The binder covered a surface of Schistosoma mansoni cathepsin C made mostly of loops, with a short helical stretch and a few strand residues. Aromatic and aliphatic side chains lay there among several glutamates and a lysine.

Target sequence: LPLEFDWTSPPDGSRSPVTPIRNQGICGSCYASPSAAALEARIRLVSNFSEQPILSPQTVVDCSPYSEGCNGGFPFLIAGKYGEDFGLPQKIVIPYTGEDTGKCTVSKNCTRYYTTDYSYIGGYYGATNEKLMQLELISNGPFPVGFEVYEDFQFYKEGIYHHTTVQTDHYNFNPFELTNHAVLLVGYGVDKLSGEPYWKVKNSWGVEWGEQGYFRILRGTDECGVESLGVRFDPVL

Starting binder, 76 residues: MEEIKKLLEELEKLDNEKAREFMKELFRKRGLPPPVIPNGSAKIYVILLEEIFKTLPPEKQEEFIRDIEEVIKKVR

Structure prediction before any mutation:
Amino acid sequence: LPLEFDWTSPPDGSRSPVTPIRNQGICGSCYASPSAAALEARIRLVSNFSEQPILSPQTVVDCSPYSEGCNGGFPFLIAGKYGEDFGLPQKIVIPYTGEDTGKCTVSKNCTRYYTTDYSYIGGYYGATNEKLMQLELISNGPFPVGFEVYEDFQFYKEGIYHHTTVQTDHYNFNPFELTNHAVLLVGYGVDKLSGEPYWKVKNSWGVEWGEQGYFRILRGTDECGVESLGVRFDPVL
Amino acid sequence: MEEIKKLLEELEKLDNEKAREFMKELFRKRGLPPPVIPNGSAKIYVILLEEIFKTLPPEKQEEFIRDIEEVIKKVR
Repeated sequence: LPLEFDWTSPPDGSRSPVTPIRNQGICGSCYASPSAAALEARIRLVSNFSEQPILSPQTVVDCSPYSEGCNGGFPFLIAGKYGEDFGLPQKIVIPYTGEDTGKCTVSKNCTRYYTTDYSYIGGYYGATNEKLMQLELISNGPFPVGFEVYEDFQFYKEGIYHHTTVQTDHYNFNPFELTNHAVLLVGYGVDKLSGEPYWKVKNSWGVEWGEQGYFRILRGTDECGVESLGVRFDPVL
Repeated sequence: MEEIKKLLEELEKLDNEKAREFMKELFRKRGLPPPVIPNGSAKIYVILLEEIFKTLPPEKQEEFIRDIEEVIKKVR
């Protein structure tokens, strides 16, 4: 395994398969954005860029029976099961509005992009680890991950994030108050100055947030559960 | 398989608040963070757990069933 790998800037100088940063707005569609982005990237890689769709997270919000629109869902059920059963159409069919109208207006006749062979990385839920994620990333492209969002993440601006233990030392911590977030893992490396290993992650909160829409998070210790929730799939071409 | 389906039927009968409590407790018990769940419903949780179960090795399937059964009793 190489020390670094970044799909936003591939080491061989080739074209990046990573699509532009999205902004989900106030809609709790964080499960849909990275599912679409992962499929966009994997389609580009498998097709050697002969197909370059921009997919529709709004269609997932409006139409998926495996999620709850702006009220949440799971990348495993969207990049996986929904992608396999229904497929994702392009953005031009239903552009992103960030509203949950409760109506599915997508045509049955539109082009859809399907997924197959989905699983949690490692083969089943609970089998994911750092090395398997590095192998999946390099071999097959970016993929969705989830992690537990603590209060200190909300103030992230730059650098390698790790949750401070101060909150757990001072509070009767209630895990039922934790929120989870889903994002797209696009790379990994080691900070040259600190020696800290990290994951490079594409968020869906706009280009002004974090490091130009991305963040880095500590790698190797399952920080906030980020090494437990990776989802892989193959695009169907 | 009949055993997991019976347990998931019990989960589906919980209101959303109790179903969320069930999911958080189940994943805490397993030592893993829960899957991304801002505001799930019992129906979506059933779909997720069934898909997870299908891919587990047999000994993990047995453990999964026991864990679900224990947590349902606590939340119910």

The binder's third helix ran across target Tyr66, Phe74, Phe76 and Leu77 toward Tyr124 and Tyr125. The long loop before it stretched from target Tyr125 past Glu148 and Asn180 to Glu68. All structures were predicted, and the binding outcomes were computed from their interfaces, not measured. Each variant was built on and compared with the working design, the best binder up to that point.

## Variant 1

Phe27Val shrank a second-helix residue resting on target Tyr125, and Asn39His replaced a loop residue whose backbone hydrogen-bonded to that of target Asn71. Predicted affinity was lower. Val27 met target Phe176 instead, while His39 bonded to the backbone of Phe176 and Glu177. These contacts probably did not make up for those lost, including a loop hydrogen bond to target Asn180.

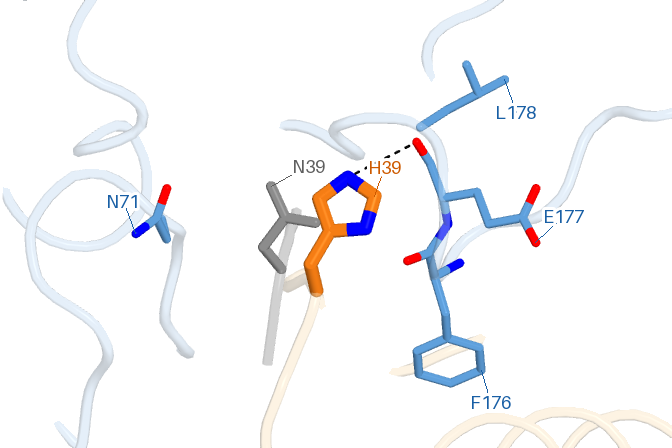
Asn39His near target Asn71, Phe176 and Glu177, with the old side chain gray, the new one orange and target residues blue. Dashes in these pictures mark polar contacts in a single prediction; the text follows the consensus of the predictions, so the two can differ.

## Variant 2

Lys24Tyr altered a second-helix residue that grazed target Glu177, and Ile44Tyr a third-helix residue seated against target Tyr66, Ser67, Glu68 and Phe74. Predicted affinity was essentially unchanged. Tyr24 reached target His170, Phe173 and Pro175, while Tyr44 lost Phe74. Gains and losses may have cancelled.

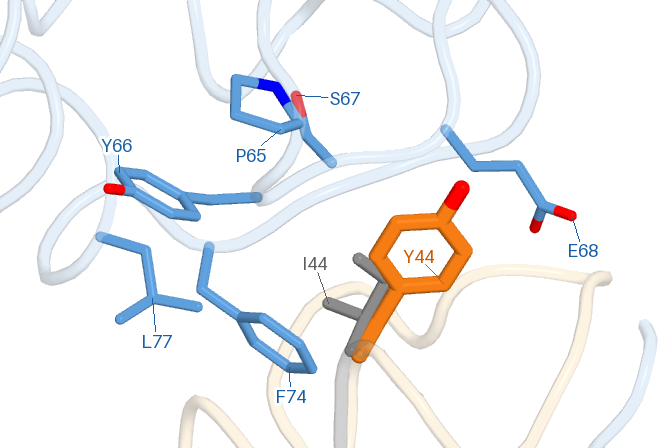
Ile44Tyr beside target Tyr66, Ser67, Glu68 and Phe74.

## Variant 3

Ile44Trp enlarged the same residue between target Tyr66 and Phe74, and Pro57Val replaced a loop proline lying on target Tyr124. The pair was predicted to weaken binding greatly. The binder could not be placed reliably, so no contacts were available to explain the loss.

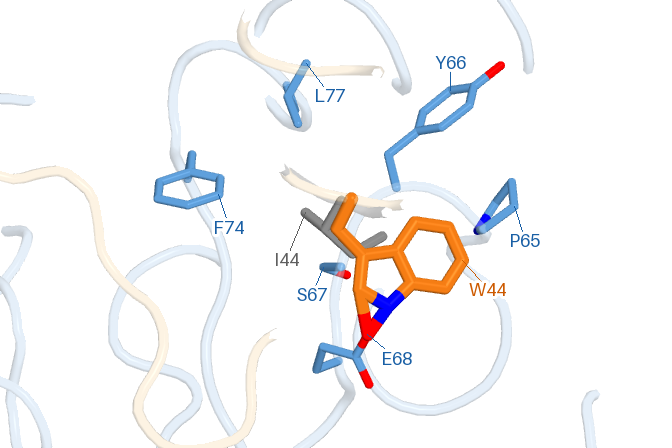
Ile44Trp with target Tyr66, Glu68, Phe74 and Leu77.

## Variant 4

Pro35Asp and Asn39Phe altered the long loop, where Pro35 touched target Phe74 and the two residues made backbone hydrogen bonds to target Asn180 and Asn71, respectively. Predicted binding stayed about level. Asp35 kept Phe74 and hydrogen-bonded to target Tyr120, while Phe39 lay against target Asn71 and Phe176, perhaps offsetting the lost Asn180 contacts.

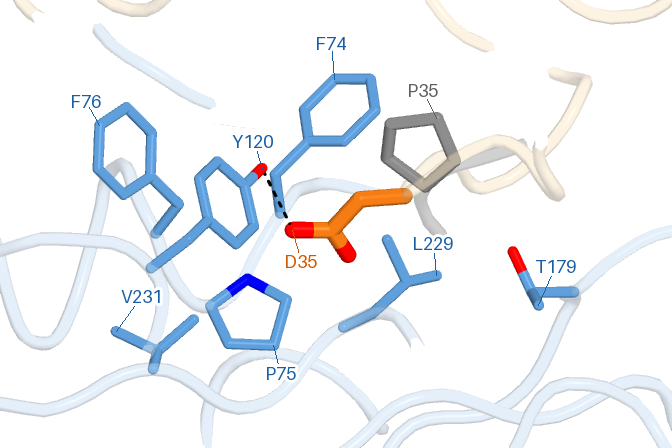
Pro35Asp near target Phe74, Tyr120 and Leu229.

## Variant 5

Lys24Tyr, at the edge of target Glu177, was paired with Leu48Ile, at a third-helix position covering target Phe74, Phe76 and Leu77. Predicted affinity hardly moved. Tyr24 hydrogen-bonded to Glu177, and Ile48 retained Phe74 and Leu77 but not Phe76. A similarly sized aliphatic residue thus seemed tolerable at position 48.

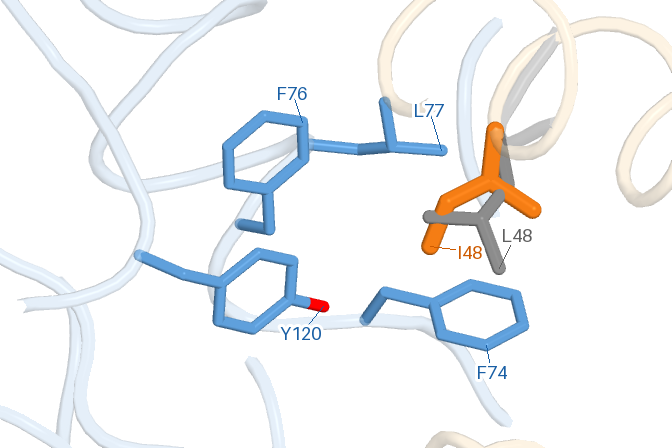
Leu48Ile beside target Phe74, Phe76 and Leu77.

## Variant 6

Lys24Trp again replaced the lysine skimming target Glu177, while Pro33Gln altered a loop residue contacting target Tyr125, Glu148, Gly225 and Ser228. The predicted effect on binding was neutral. Trp24 lay on target Phe173, Pro175 and Leu178. Gln33 lost Glu148 but kept the backbone hydrogen bond to Tyr125, which may explain why it was tolerated.

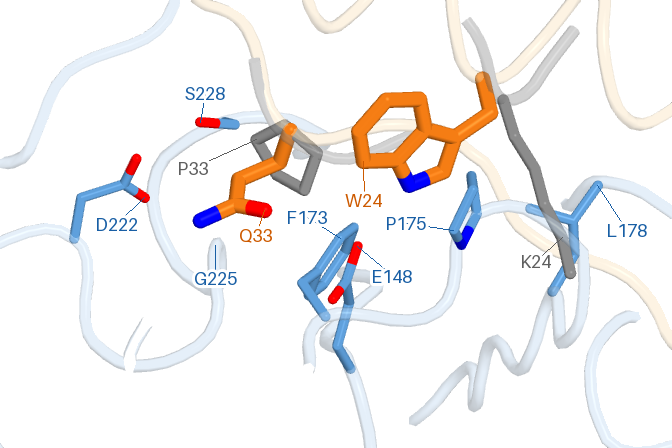
Pro33Gln and Lys24Trp with target Glu148, Phe173, Pro175 and Ser228.

## Variant 7

Leu32Val shortened a loop residue on target Tyr125, and Ile52Val a third-helix residue on target Tyr120 and Tyr125. Predicted affinity was slightly lower. Both valines still reached Tyr125, but Val52 lost Tyr120, suggesting that the smaller side chains covered this aromatic patch less fully.

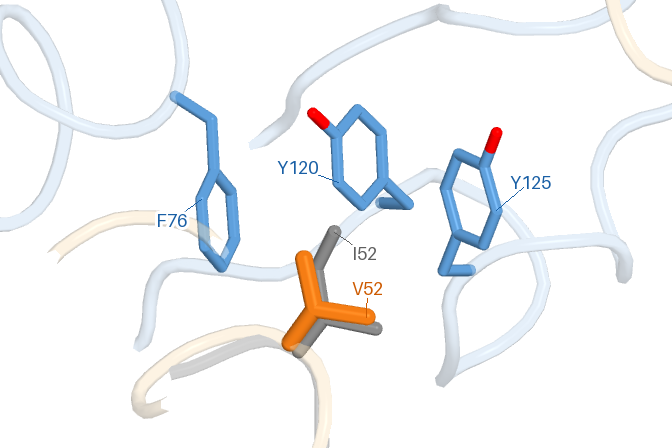
Ile52Val near target Phe76, Tyr120 and Tyr125.

## Variant 8

Pro35Arg replaced the loop proline contacting target Phe74 and Asn180, and Gly40Leu added a side chain where the loop only brushed target Glu68 and Asn71. The pair was predicted to strengthen binding and was carried into the working design. Leu40 nestled against target Glu68, Asn71, Gly72 and Phe74, whereas Arg35 made only glancing contact around target Glu148. Surface buried by the leucine was a plausible cause, although neither change was tested alone.

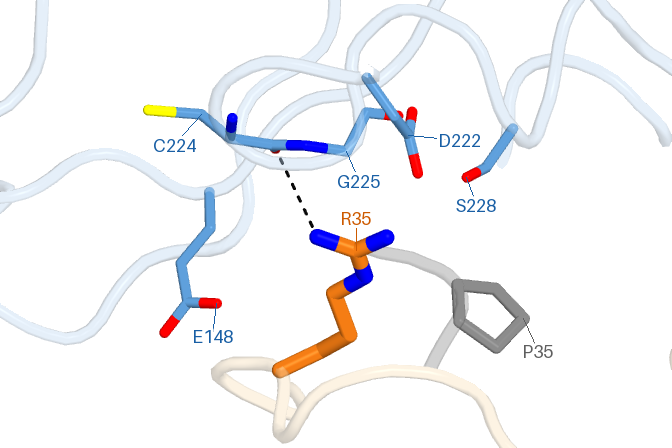
Pro35Arg near target Glu148, Cys224, Gly225 and Ser228, with the old binder laid onto the new pose.

## Variant 9

Pro34Arg changed a loop residue in marginal contact with target Glu148, and Ile52Trp enlarged a residue resting on target Tyr125. Predicted affinity fell. Arg34 remained peripheral, while Trp52 added target Phe76 and a hydrogen bond to Tyr120. Binder Thr55, however, lost its hold on Phe76 and the Tyr125 backbone, so the bulky ring may have displaced its neighbor.

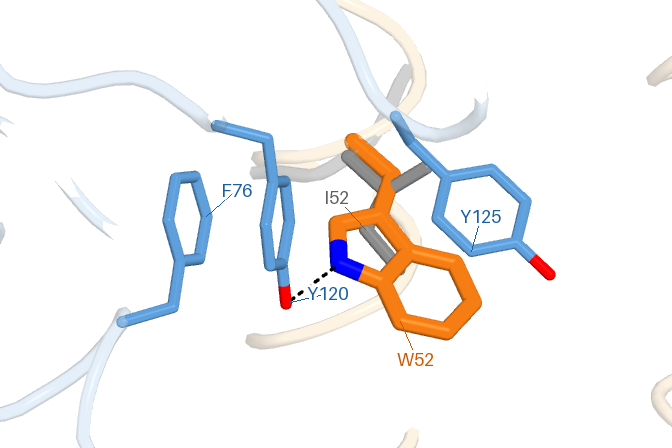
Ile52Trp among target Phe76, Tyr120 and Tyr125.

## Variant 10

Thr55Trp replaced the third-helix threonine that touched target Phe76 and Tyr124 and bonded to the Tyr125 backbone. Lys60Tyr altered a fourth-helix residue also lying on Tyr124. Together they were predicted to weaken binding. Both rings met Tyr124, but the hydrogen bond disappeared, the binder shifted, and its Leu32 left Tyr125. The site may not have accommodated the added bulk.

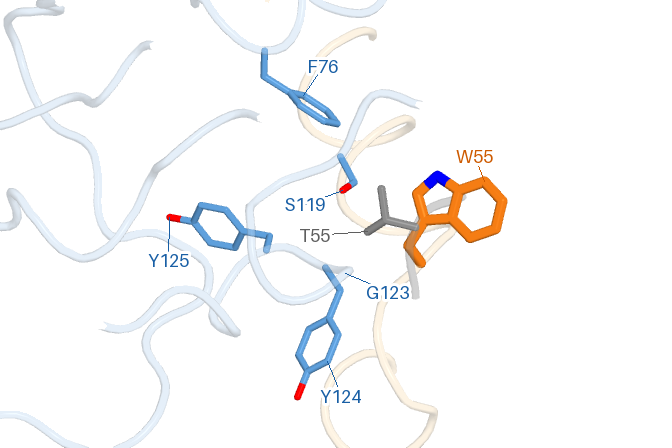
Thr55Trp beside target Phe76, Tyr124 and Tyr125.

## Variant 11

Arg35His changed the loop residue hovering near target Glu148, and Thr55Lys the threonine bonded to target Tyr125. Predicted affinity was comparable, and neither change was kept. His35 hydrogen-bonded to target Glu148 and Asn180. Lys55 retained target Phe76 and bonded to the Tyr118 backbone, apparently trading one polar anchor for another.

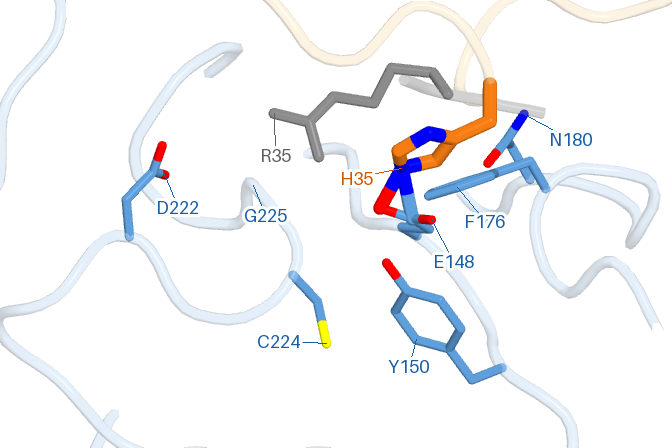
Arg35His near target Glu148, Phe176 and Asn180.

## Variant 12

Ile44Arg introduced a charge at the position contacting target Tyr66, Ser67, Glu68 and Phe74, and Leu48Trp enlarged the residue on target Phe74 and Leu77. Weaker binding was predicted. Arg44 bonded to the Ser67 backbone but lost Phe74, Trp48 bonded to target Tyr120, and binder Leu40 lost target Asn71. The new hydrogen bonds apparently failed to repay the disturbed packing.

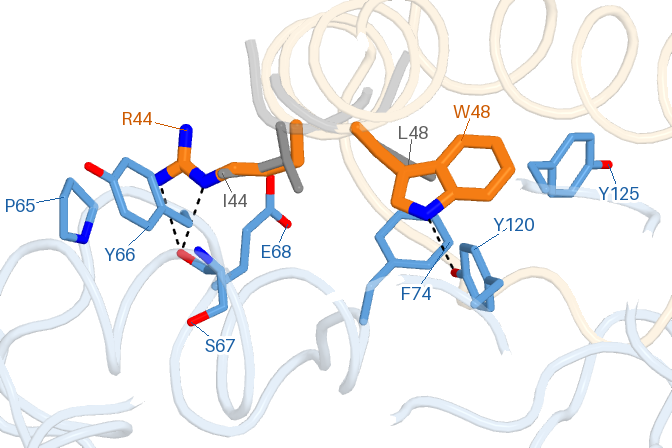
Ile44Arg and Leu48Trp with target Ser67, Phe74, Tyr120 and Tyr125.

## Variant 13

Ser41Thr added a methyl group to a loop residue hydrogen-bonded to target Glu68, and Leu56Phe replaced a residue on target Tyr124, just beyond the third helix. Predicted affinity was higher, and this variant became the working design. Thr41 kept its hydrogen bonds and also pressed against Glu68, Phe56 spanned target Tyr124 and Tyr125, and binder Pro33 regained its backbone bond to Tyr125. Modest enlargement probably tightened the fit, though the two contributions were not separated.

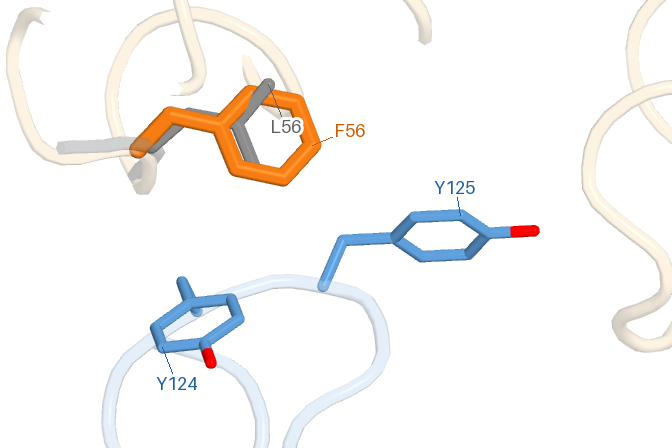
Leu56Phe against target Tyr124 and Tyr125.

## Variant 14

Pro33Val removed the proline that bonded to target Tyr125 and sat against Glu148, Gly225, Ser228 and Leu229. Phe56Leu restored leucine at the position spanning target Tyr124 and Tyr125. The changes were predicted to weaken binding. Leu56 still touched both tyrosines, but Val33 moved to target Leu178 and Thr179. Loop rearrangement, loss of the aromatic ring, or both could have been responsible.

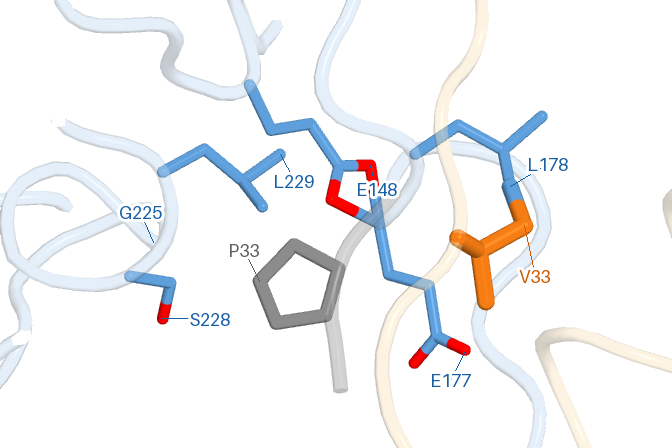
Pro33Val with target Glu148, Leu178, Ser228 and Leu229.

## Variant 15

Pro38Ile replaced a loop proline on target Phe74, and Ile44Ser put a small polar residue at the position covering target Tyr66, Ser67, Glu68 and Phe74. Predicted affinity was far lower. Ile38 kept Phe74 and added target Gly72 and Gly73, but Ser44 held only Glu68, and binder Pro33 lost its bond to target Tyr125. Reduced nonpolar coverage and an altered loop may both have contributed.

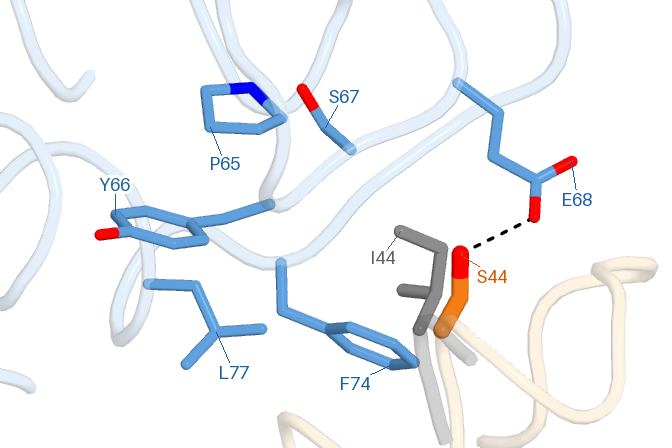
Ile44Ser beside target Tyr66, Ser67, Glu68 and Phe74.

## Variant 16

Ile4Leu altered a first-helix residue without lasting target contact, and Lys60Met removed the charge from a side chain lying on target Tyr124. The pair was predicted to strengthen binding slightly and was kept. Leu4 stayed off the interface, Met60 remained on Tyr124, and binder Arg35 gained target Tyr150 and a bond to the Val149 backbone. Methionine may have suited the aromatic face better, but the contacts did not settle the cause.

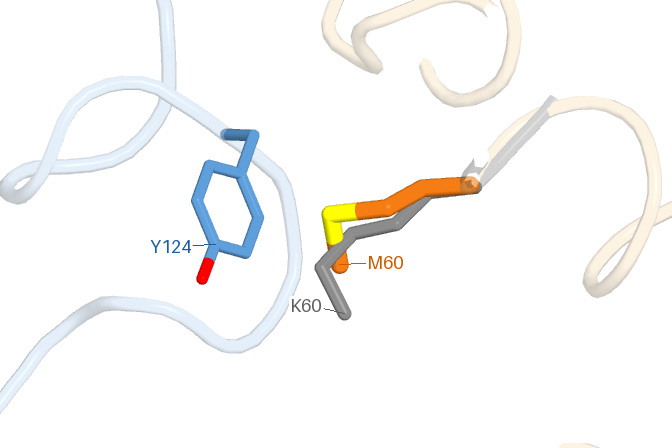
Lys60Met against target Tyr124.

## Final design and target preferences

Variant 16 was the best overall, with predicted affinity far higher than at the start. It carried Ile4Leu, Pro35Arg, Gly40Leu, Ser41Thr, Leu56Phe and Lys60Met.

Final sequence: MEELKKLLEELEKLDNEKAREFMKELFRKRGLPPRVIPNLTAKIYVILLEEIFKTFPPEMQEEFIRDIEEVIKKVR

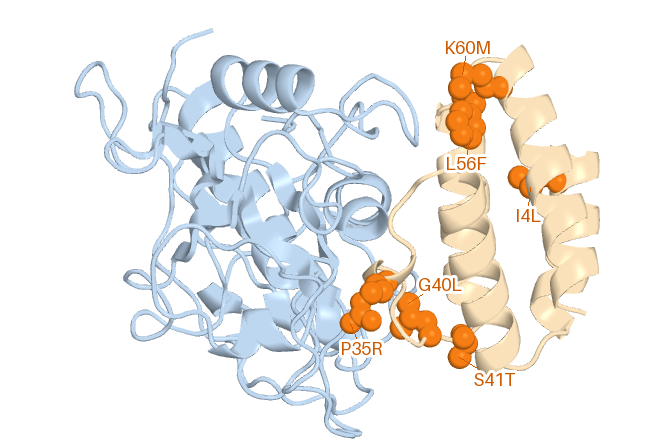
The final complex, with the target pale blue, the binder pale orange and side chains that differ from the start as orange spheres.

Because changes came in pairs, preferences at single positions remained inferences. The predictions favored medium-sized aliphatic residues at binder positions 40, 44 and 48 around target Phe74. Against target Tyr124 and Tyr125, they favored a nonpolar set of binder Phe27, Leu32, Ile52, Phe56 and Met60. Binder Pro33 seated the loop by target Glu148, where arginine and histidine both appeared acceptable at position 35. Polar anchors joined binder Thr41 to target Glu68, binder Thr55 to the target Tyr125 backbone, and binder Glu51, never varied, to target Lys81.

The predictions disfavored variants with tryptophan at binder positions 44, 48, 52 or 55, serine or arginine at 44, or valine at 27 or 33. Variants with aromatics at 24 added contacts without a predicted gain in affinity. Overall, the models favored filling out existing contacts while preserving the packing around them.